Designing a minibinder for a Kutzneria MftR C-terminal domain-containing protein

Target sequence: MDVPPEVLARLDTIGSALPPLLKAEFEHERDIVLREAATATTTTSLTVLVAKWHGVAAAEARDPGISHRILAETAELLAKEGSGLES

Starting binder sequence: DEDEEEDEEEERKLRIIAKIILKRMLIYFGDNPSPEIIKQFLKSQFPYFKNDELDKIVKKFLKVREGPSEENIENFLRAFRKALKKAKKRKRAQ

Predicted starting complex, target first:
């Protein structure tokens, strides 16, 4: 499937709005999703990618560092309660 | 499958995980993605959830998004923890 140019432009906008470490993670996931989209019969993975990372970028714009703080909170909670589950 | 009480430590872990997932979902989907996009995200992250479990989680999440009352938050946490417990039980039975 060919990805619409407006979706590619939106992905570029999202990437530009992310701090460097989140941008690197986004670009990695984007590349996987775009590769899979070439053989896909639906746009679901691409739509989810855009929605998720738009949300991440918006949250970082409002509260820089929020993604890191949530990750640190997760690690702290898992260390305190043990390491039984991964999600 | 009557030993839920012995899993009190497990329940605390599942509740913590559910809280973390809720916070992430509010970041990801706080604006306006459709319920189907949210469901597909959950399916990609938790492929072991059944569709009816996913639908319940999405429904409760949408209520939290409409109003983050304690009741709505607890309903999401309960639905998510139930799905995790059922998925774990299914995995052990396989």
């Amino acid at each position: 499937m060919d990805v619409p140019p407006e979706v590619l432009a939106r992905l570029d906008t999202i990437g530009s709005a992310l701090p460097p470490l989140l941008k690197a993670e986004f670009e990695h996931e984007r590349d996987i999703v775009l590769r899979e989209a070439a053989t896909a019969t639906t746009t679901t993975s691409l739509t989810v990618l855009v929605a998720k990372w738009h949300g991440v970028a918006a949250a970082e714009a409002r509260d820089p560092g929020i993604s890191h703080r949530i990750l640190a909170e997760t690690a702290e909670l898992l260390a305190k309660e043990g390491s039984g589950l991964e999600s | 499958d009557e030993d839920e009480e012995e899993d009190e430590e497990e329940e605390r872990k599942l509740r913590i995980i559910a809280k973390i997932i809720l916070k992430r979902m509010l970041i990801y989907f706080g604006d306006n993605p459709s319920p189907e996009i949210i469901k597909q995200f959950l399916k990609s992250q938790f492929p072991y959830f059944k569709n009816d479990e996913l639908d319940k989680i999405v429904k409760k999440f949408l209520k939290v998004r409409e109003g983050p009352s304690e009741e709505n938050i607890e309903n999401f946490l309960r639905a998510f923890r139930k799905a995790l417990k059922k998925a774990k039980k299914r995995k052990r039975a396989q």

All structures here are computed, and every change in binding is a prediction rather than a measurement.

What does I17M/F29Y do to the starting binder?

Prediction: Predicted binding is reduced. The binder's I17, in helix 1, has no lasting contact with the target, and its loop residue F29 only grazes the target's K52. The variant cannot be placed reliably on the target, so contacts cannot show which mutation is responsible. The starting design remains the current lead.

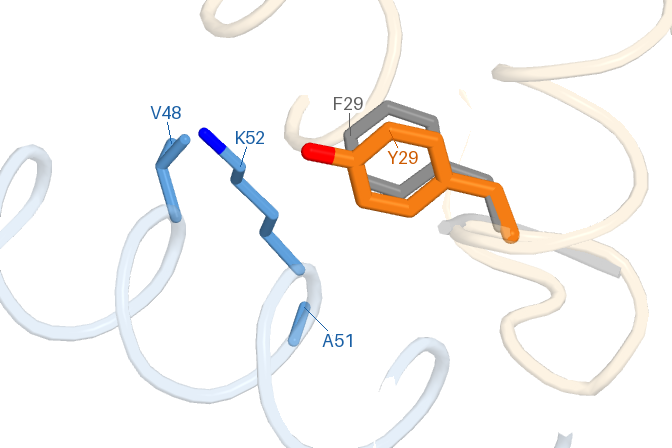
F29Y beside the target's V48, A51 and K52, with the old side chain gray, the new one orange and target residues blue. Only one of the repeated predictions is pictured each time, with dashes for its possible hydrogen bonds; only those that persist from model to model count as bonds in the text.

How does I16V/I27L, in the binder's helix 1, fare?

Prediction: Predicted affinity rises. The smaller V16 keeps the target's L77 but loses E81, while L27 rests on the target's I70 alone, where isoleucine also reached A59 and I66. Both side chains stay hydrophobic and may simply fit better, though the lost contacts do not explain a gain. Both mutations enter the current lead.

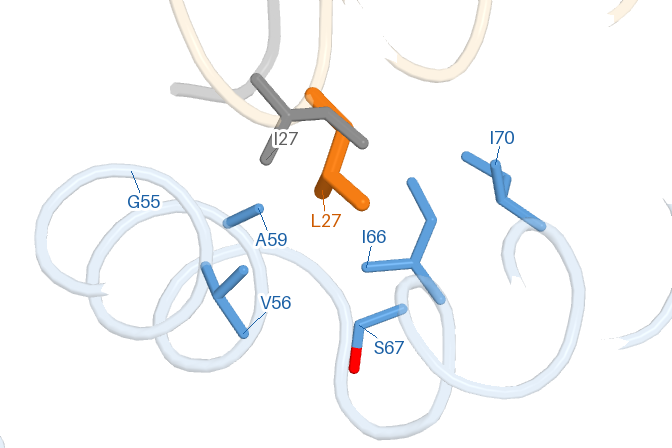
I27L among the target's V56, A59, I66, S67 and I70.

What follows from I21L in the same helix?

Prediction: Predicted binding is essentially unchanged. Neither isoleucine nor leucine engages the target consistently here, which may be why exchanging these similar side chains matters little. The current lead keeps I21.

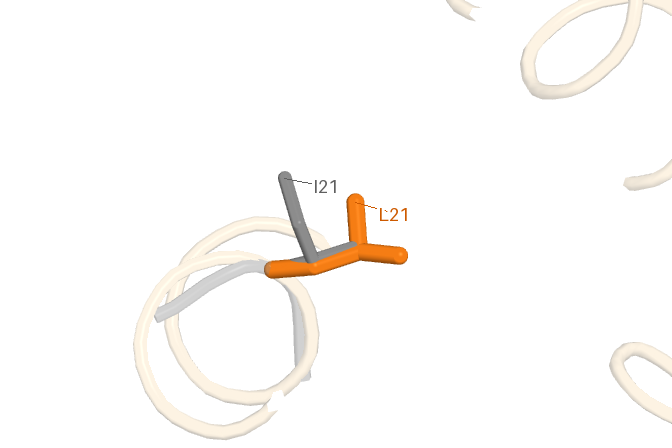
I21L, with the old binder overlaid on the new pose and no target residue near enough to draw.

What is the effect of R24T, also in helix 1?

Prediction: Predicted affinity holds about level. The binder's arginine only brushes the target's T74, and the short, neutral threonine makes no lasting contact. Arginine seems to contribute little here, and the mutation is not kept.

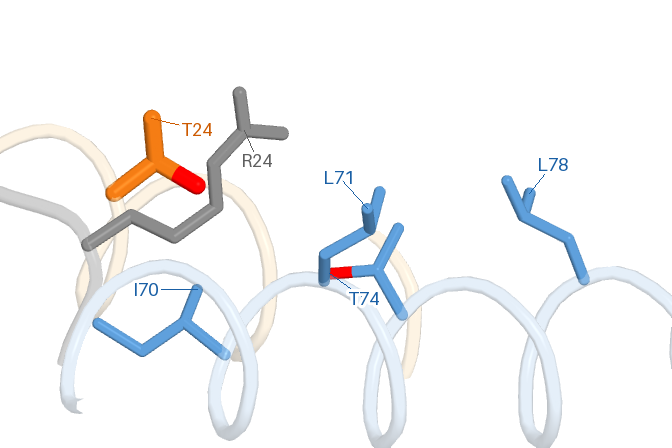
R24T near the target's I70, L71, T74 and L78.

And R24K at that position?

Prediction: Predicted binding is improved. Lysine keeps the positive charge in a slimmer side chain, but like threonine it loses the faint touch on the target's T74 and gains no partner. The contacts therefore leave the improvement unexplained. K24 joins the current lead.

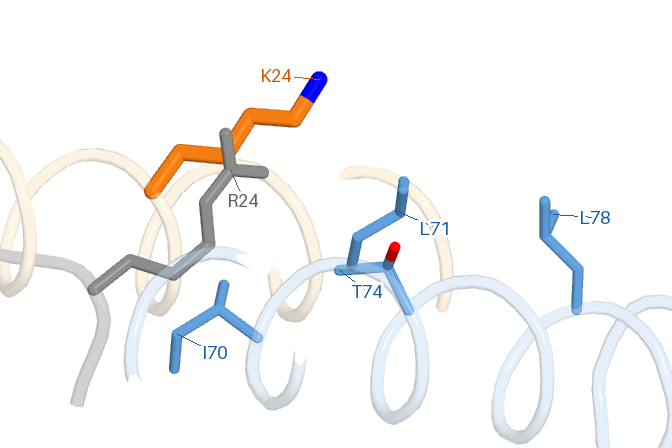
R24K near the target's I70, L71, T74 and L78.

What happens when L27I restores the binder's original isoleucine?

Prediction: Predicted affinity falls. In the current lead, L27 now lies against the target's I66, S67 and I70; isoleucine keeps I70 but trades the others for V56. Leucine branches farther from the backbone, and this single mutation suggests that its shape suits the largely hydrophobic patch better. L27 stays.

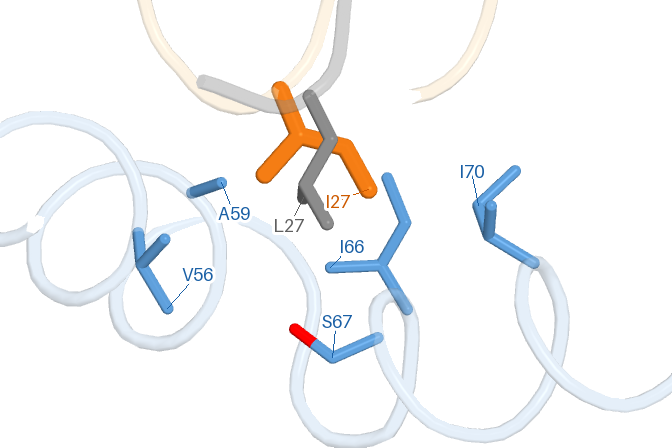
L27I among the target's V56, A59, I66, S67 and I70.

How does the binder respond to L27T/F29W?

Prediction: Predicted binding is sharply reduced, and no dependable model of the complex emerges. Threonine puts a small, polar group where leucine covered the target's I66, S67 and I70. Tryptophan adds bulk to the loop where F29 skimmed the target's A51 and K52. Either could be disruptive, and neither is kept.

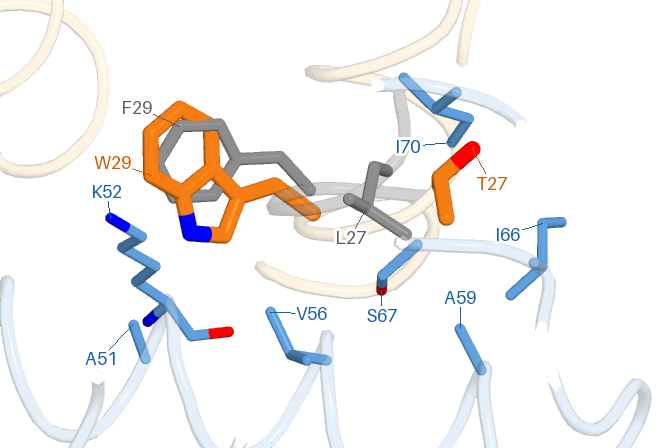
L27T/F29W with the target's A51, K52, V56, I66, S67 and I70.

What comes of E9R/R12E/K19I/Y28I, all in helix 1?

Prediction: Predicted affinity falls steeply, and the binder's position becomes uncertain. In the current lead, E9 has no regular partner, R12 brushes the target's E81, K19 leans on its L77, and Y28 lies against its K52 and V56. Placing an acid near E81 or removing the broad aromatic ring could each hurt, but the effects cannot be separated. The variant is set aside.

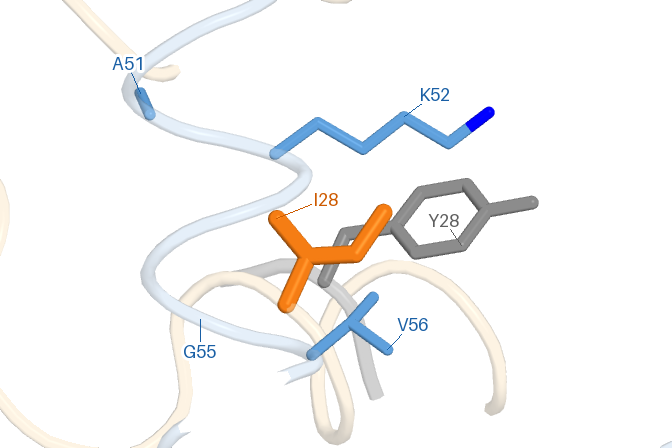
Y28I beside the target's A51, K52, G55 and V56.

Where does Q40A/P68A leave the binder?

Prediction: Predicted binding stays much the same. In helix 2, Q40 rests against the target's T44, whereas alanine only skims T44 and V48. Binder loop position 68 has no lasting target contact in either form. The glutamine contact appears dispensable, and the current lead stands.

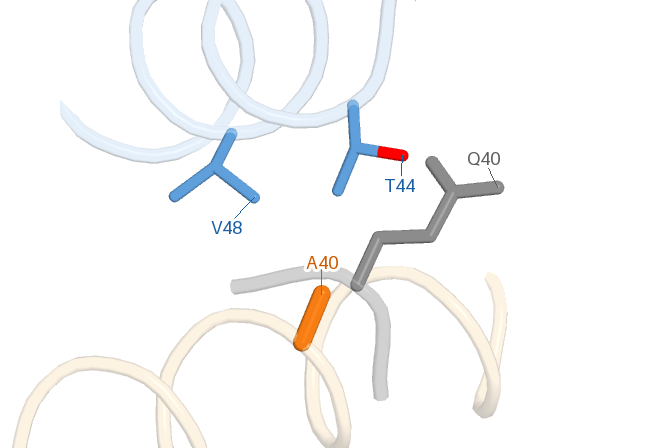
Q40A next to the target's T44 and V48.

What does I20K do in the middle of helix 1?

Prediction: It greatly reduces predicted binding. The binder's isoleucine nestles against the target's T74, L77 and L78; lysine keeps T74 and L78 but loses L77. The likely cost is a charged group on a mostly nonpolar surface, with no salt bridge to compensate. I20 is retained.

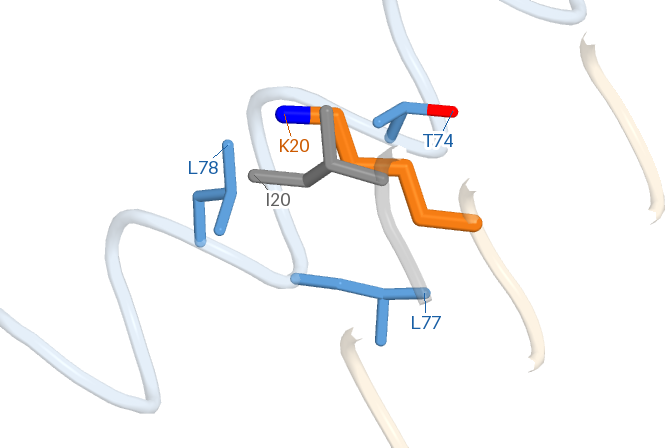
I20K against the target's T74, L77 and L78.

What is the result of R12M/I20Y/F29Y/I37L?

Prediction: Predicted affinity drops a long way, with no trustworthy placement on the target. In the current lead, R12 grazes the target's E81, F29 grazes its A51 and K52, I20 covers its T74, L77 and L78, and helix 2's I37 meets its T47 and A51. Tyrosine may be too large at position 20, and F29Y has already appeared in a variant with reduced predicted binding, but no single cause is isolated. Nothing is carried forward.

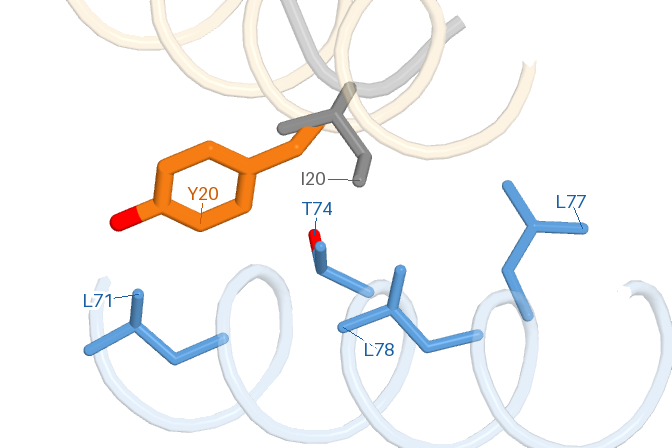
I20Y among the target's L71, T74, L77 and L78.

How does D31E/S44Q, in the binder's loop and helix 2, compare?

Prediction: Predicted binding is improved. Glutamate preserves aspartate's salt bridge to the target's R62 and, being one carbon longer, also settles against H54 and A58. The binder's Q44 lightly reaches the target's S45 and V48, where serine had no regular contact. Extra reach could help at either site, and both mutations pass into the current lead.

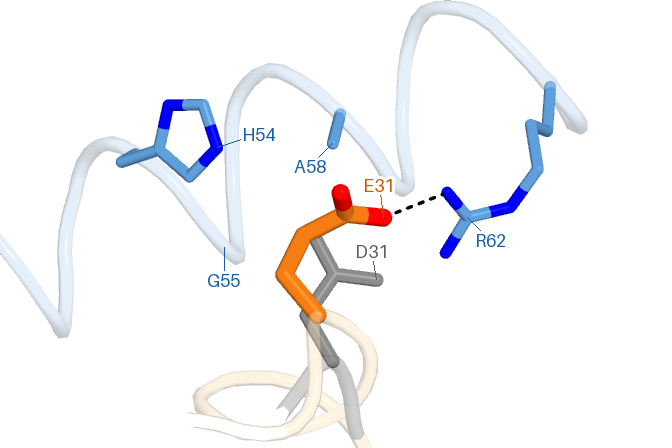
D31E with the target's H54, G55, A58 and R62.

What about K13L/Q44S, in helices 1 and 2?

Prediction: Predicted affinity falls. The binder's K13 lies against the target's L85, a contact that leucine fails to keep despite being hydrophobic. Returning to serine at binder position 44 also gives up the light touches on the target's S45 and V48. Either loss may matter, and the current lead keeps K13 and Q44.

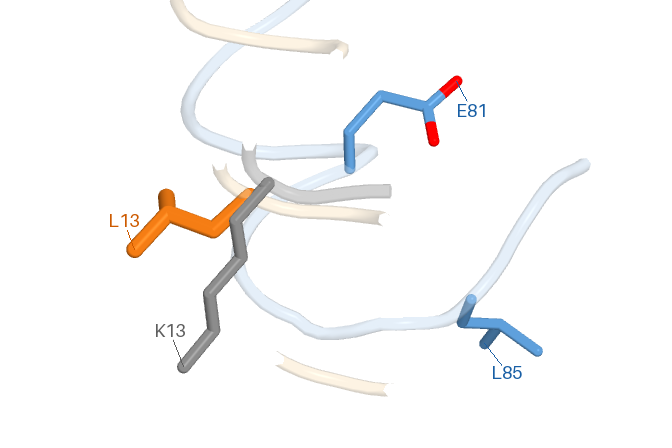
K13L near the target's E81 and L85.

How does R12E/K23R/E31D/Q44A perform?

Prediction: Predicted binding is much reduced. The binder's E12 brings a negative charge close to the target's E81, which probably repels it. R23 preserves lysine's salt bridge to the target's E73 but loses L77. D31 still pairs with the target's R62 and forms a hydrogen bond to H54, yet misses A58, while A44 loses the target's S45 and V48. Intact salt bridges seem unable to offset the other changes, and the variant is dropped.

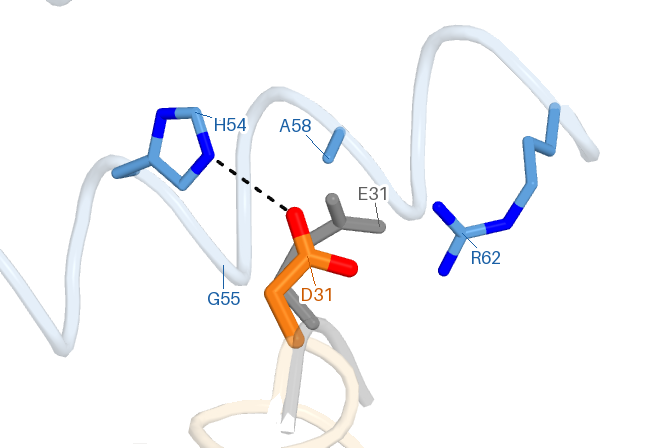
E31D with the target's H54, G55, A58 and R62.

What happens with L27R/E31R?

Prediction: Predicted affinity falls heavily, and the model no longer places the binder with confidence. One arginine replaces the leucine lying against the target's V56, S67 and I70; the other replaces the acid paired with its R62. Charge on a hydrophobic patch and repulsion from R62 are both plausible causes. The current lead is unaltered.

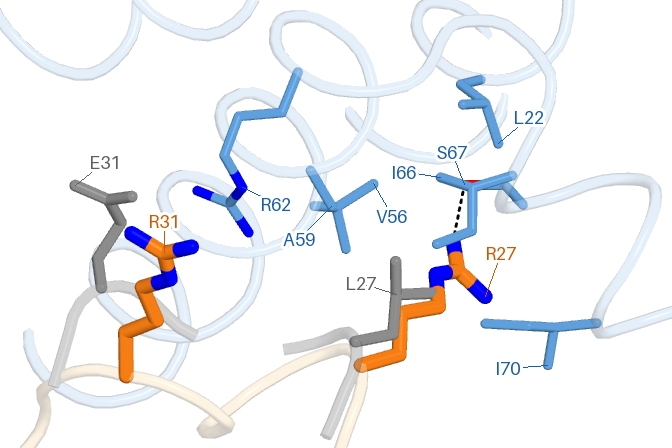
L27R/E31R with the target's V56, A59, R62, I66, S67 and I70.

What does I37Y do in helix 2?

Prediction: Predicted binding is strongly reduced. The binder's isoleucine sits against the target's T47, and tyrosine reaches both T47 and A51, so added contact alone does not account for the result. The large ring may fit poorly and disturb how the helix sits. I37 remains.

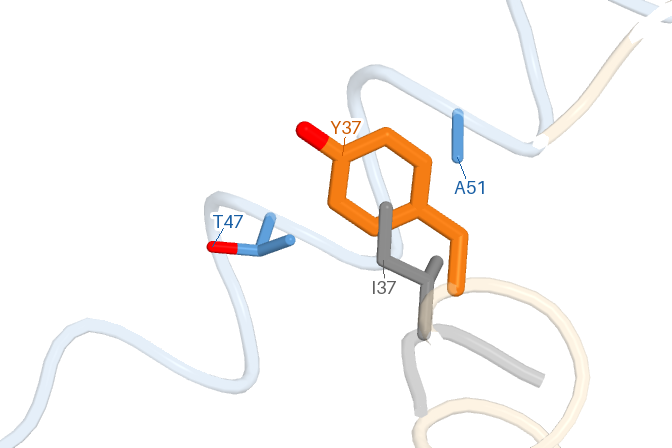
I37Y beside the target's T47 and A51.

How does K13F/Q40A/F41Y/R92K turn out?

Prediction: Predicted affinity rises. The binder's F13 exchanges lysine's contact with the target's L85 for light touches on L78 and G82. A40 skims the target's T44 and V48 where glutamine rested on T44, and Y41 keeps an aromatic ring against V48. Position 92, in the binder's helix 4, engages the target in neither form. Q40A made little difference alongside P68A, which hints that the gain lies elsewhere, but the contacts do not reveal where. All four mutations enter the current lead.

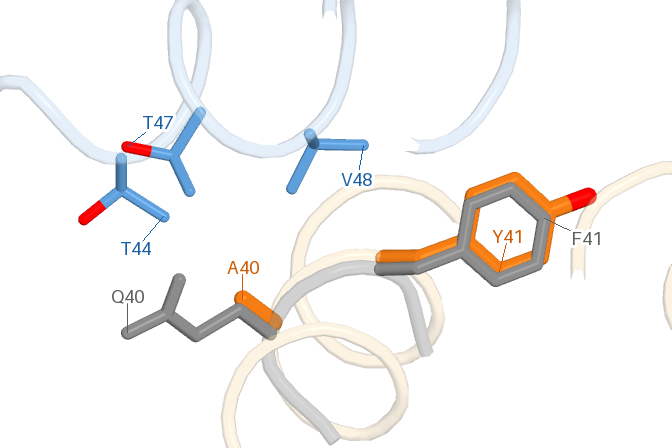
Q40A/F41Y beside the target's T44, T47 and V48.

What does K19R/P33V do, in helix 1 and the following loop?

Prediction: Predicted binding is reduced. The binder's K19 rests on the target's L77 and forms a salt bridge with E81; arginine keeps only L77. V33 loses proline's faint contact with the target's A51. Nearby, the binder's F29 gains contact with the target's K52, while E31 slips off H54 and A58, suggesting that the loop shifts without its rigid proline. Either mutation could be responsible, and neither is kept.

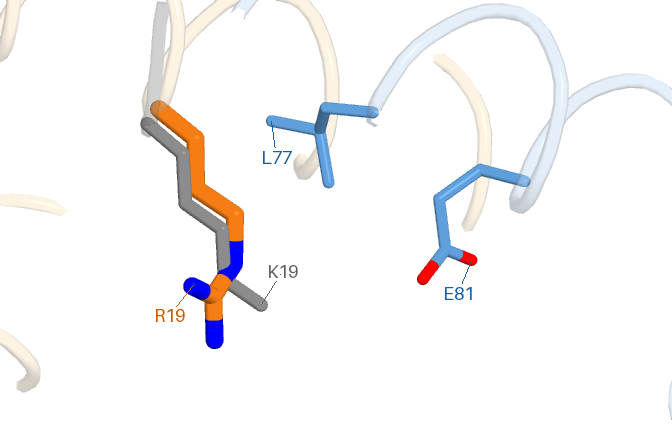
K19R beside the target's L77 and E81.

The best design overall carries K13F/I16V/R24K/I27L/D31E/Q40A/F41Y/S44Q/R92K. Its predicted binding is greatly improved over the start, and its interface is modelled with confidence.

Final binder sequence: DEDEEEDEEEERFLRVIAKIILKKMLLYFGENPSPEIIKAYLKQQFPYFKNDELDKIVKKFLKVREGPSEENIENFLRAFRKALKKAKKRKKAQ

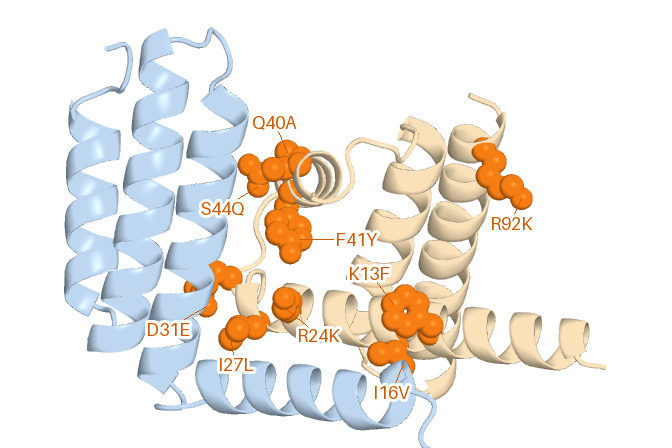
The whole final complex, with the target pale blue, the binder pale orange and side chains that differ from the start as orange spheres.

For this target, the predictions favor a hydrophobic face on binder helix 1: V16 against the target's L77, L78 and E81, I20 against T74, L27 against S67 and I70, and aromatic Y28 against K52 and V56. Single mutations support leucine over isoleucine at position 27 and isoleucine over lysine at 20. Complementary charges flank this face, with the binder's K19, K23 and E31 pairing with the target's E81, E73 and R62, and E31 also reaching H54 and A58. Lysine is preferred at binder position 24 for reasons the contacts do not show.

On helix 2, the predictions favor compact I37 against the target's T47, and the final model has aromatic Y41 on V48 and polar Q44 hydrogen-bonded to S45. They argue most clearly against a positive charge at binder position 20 and a bulky ring at 37. More tentatively, since these came in combinations, they discourage an acid at 12, polar or charged residues at 27, a larger ring at 29, a positive charge at 31, and replacing K19 or P33.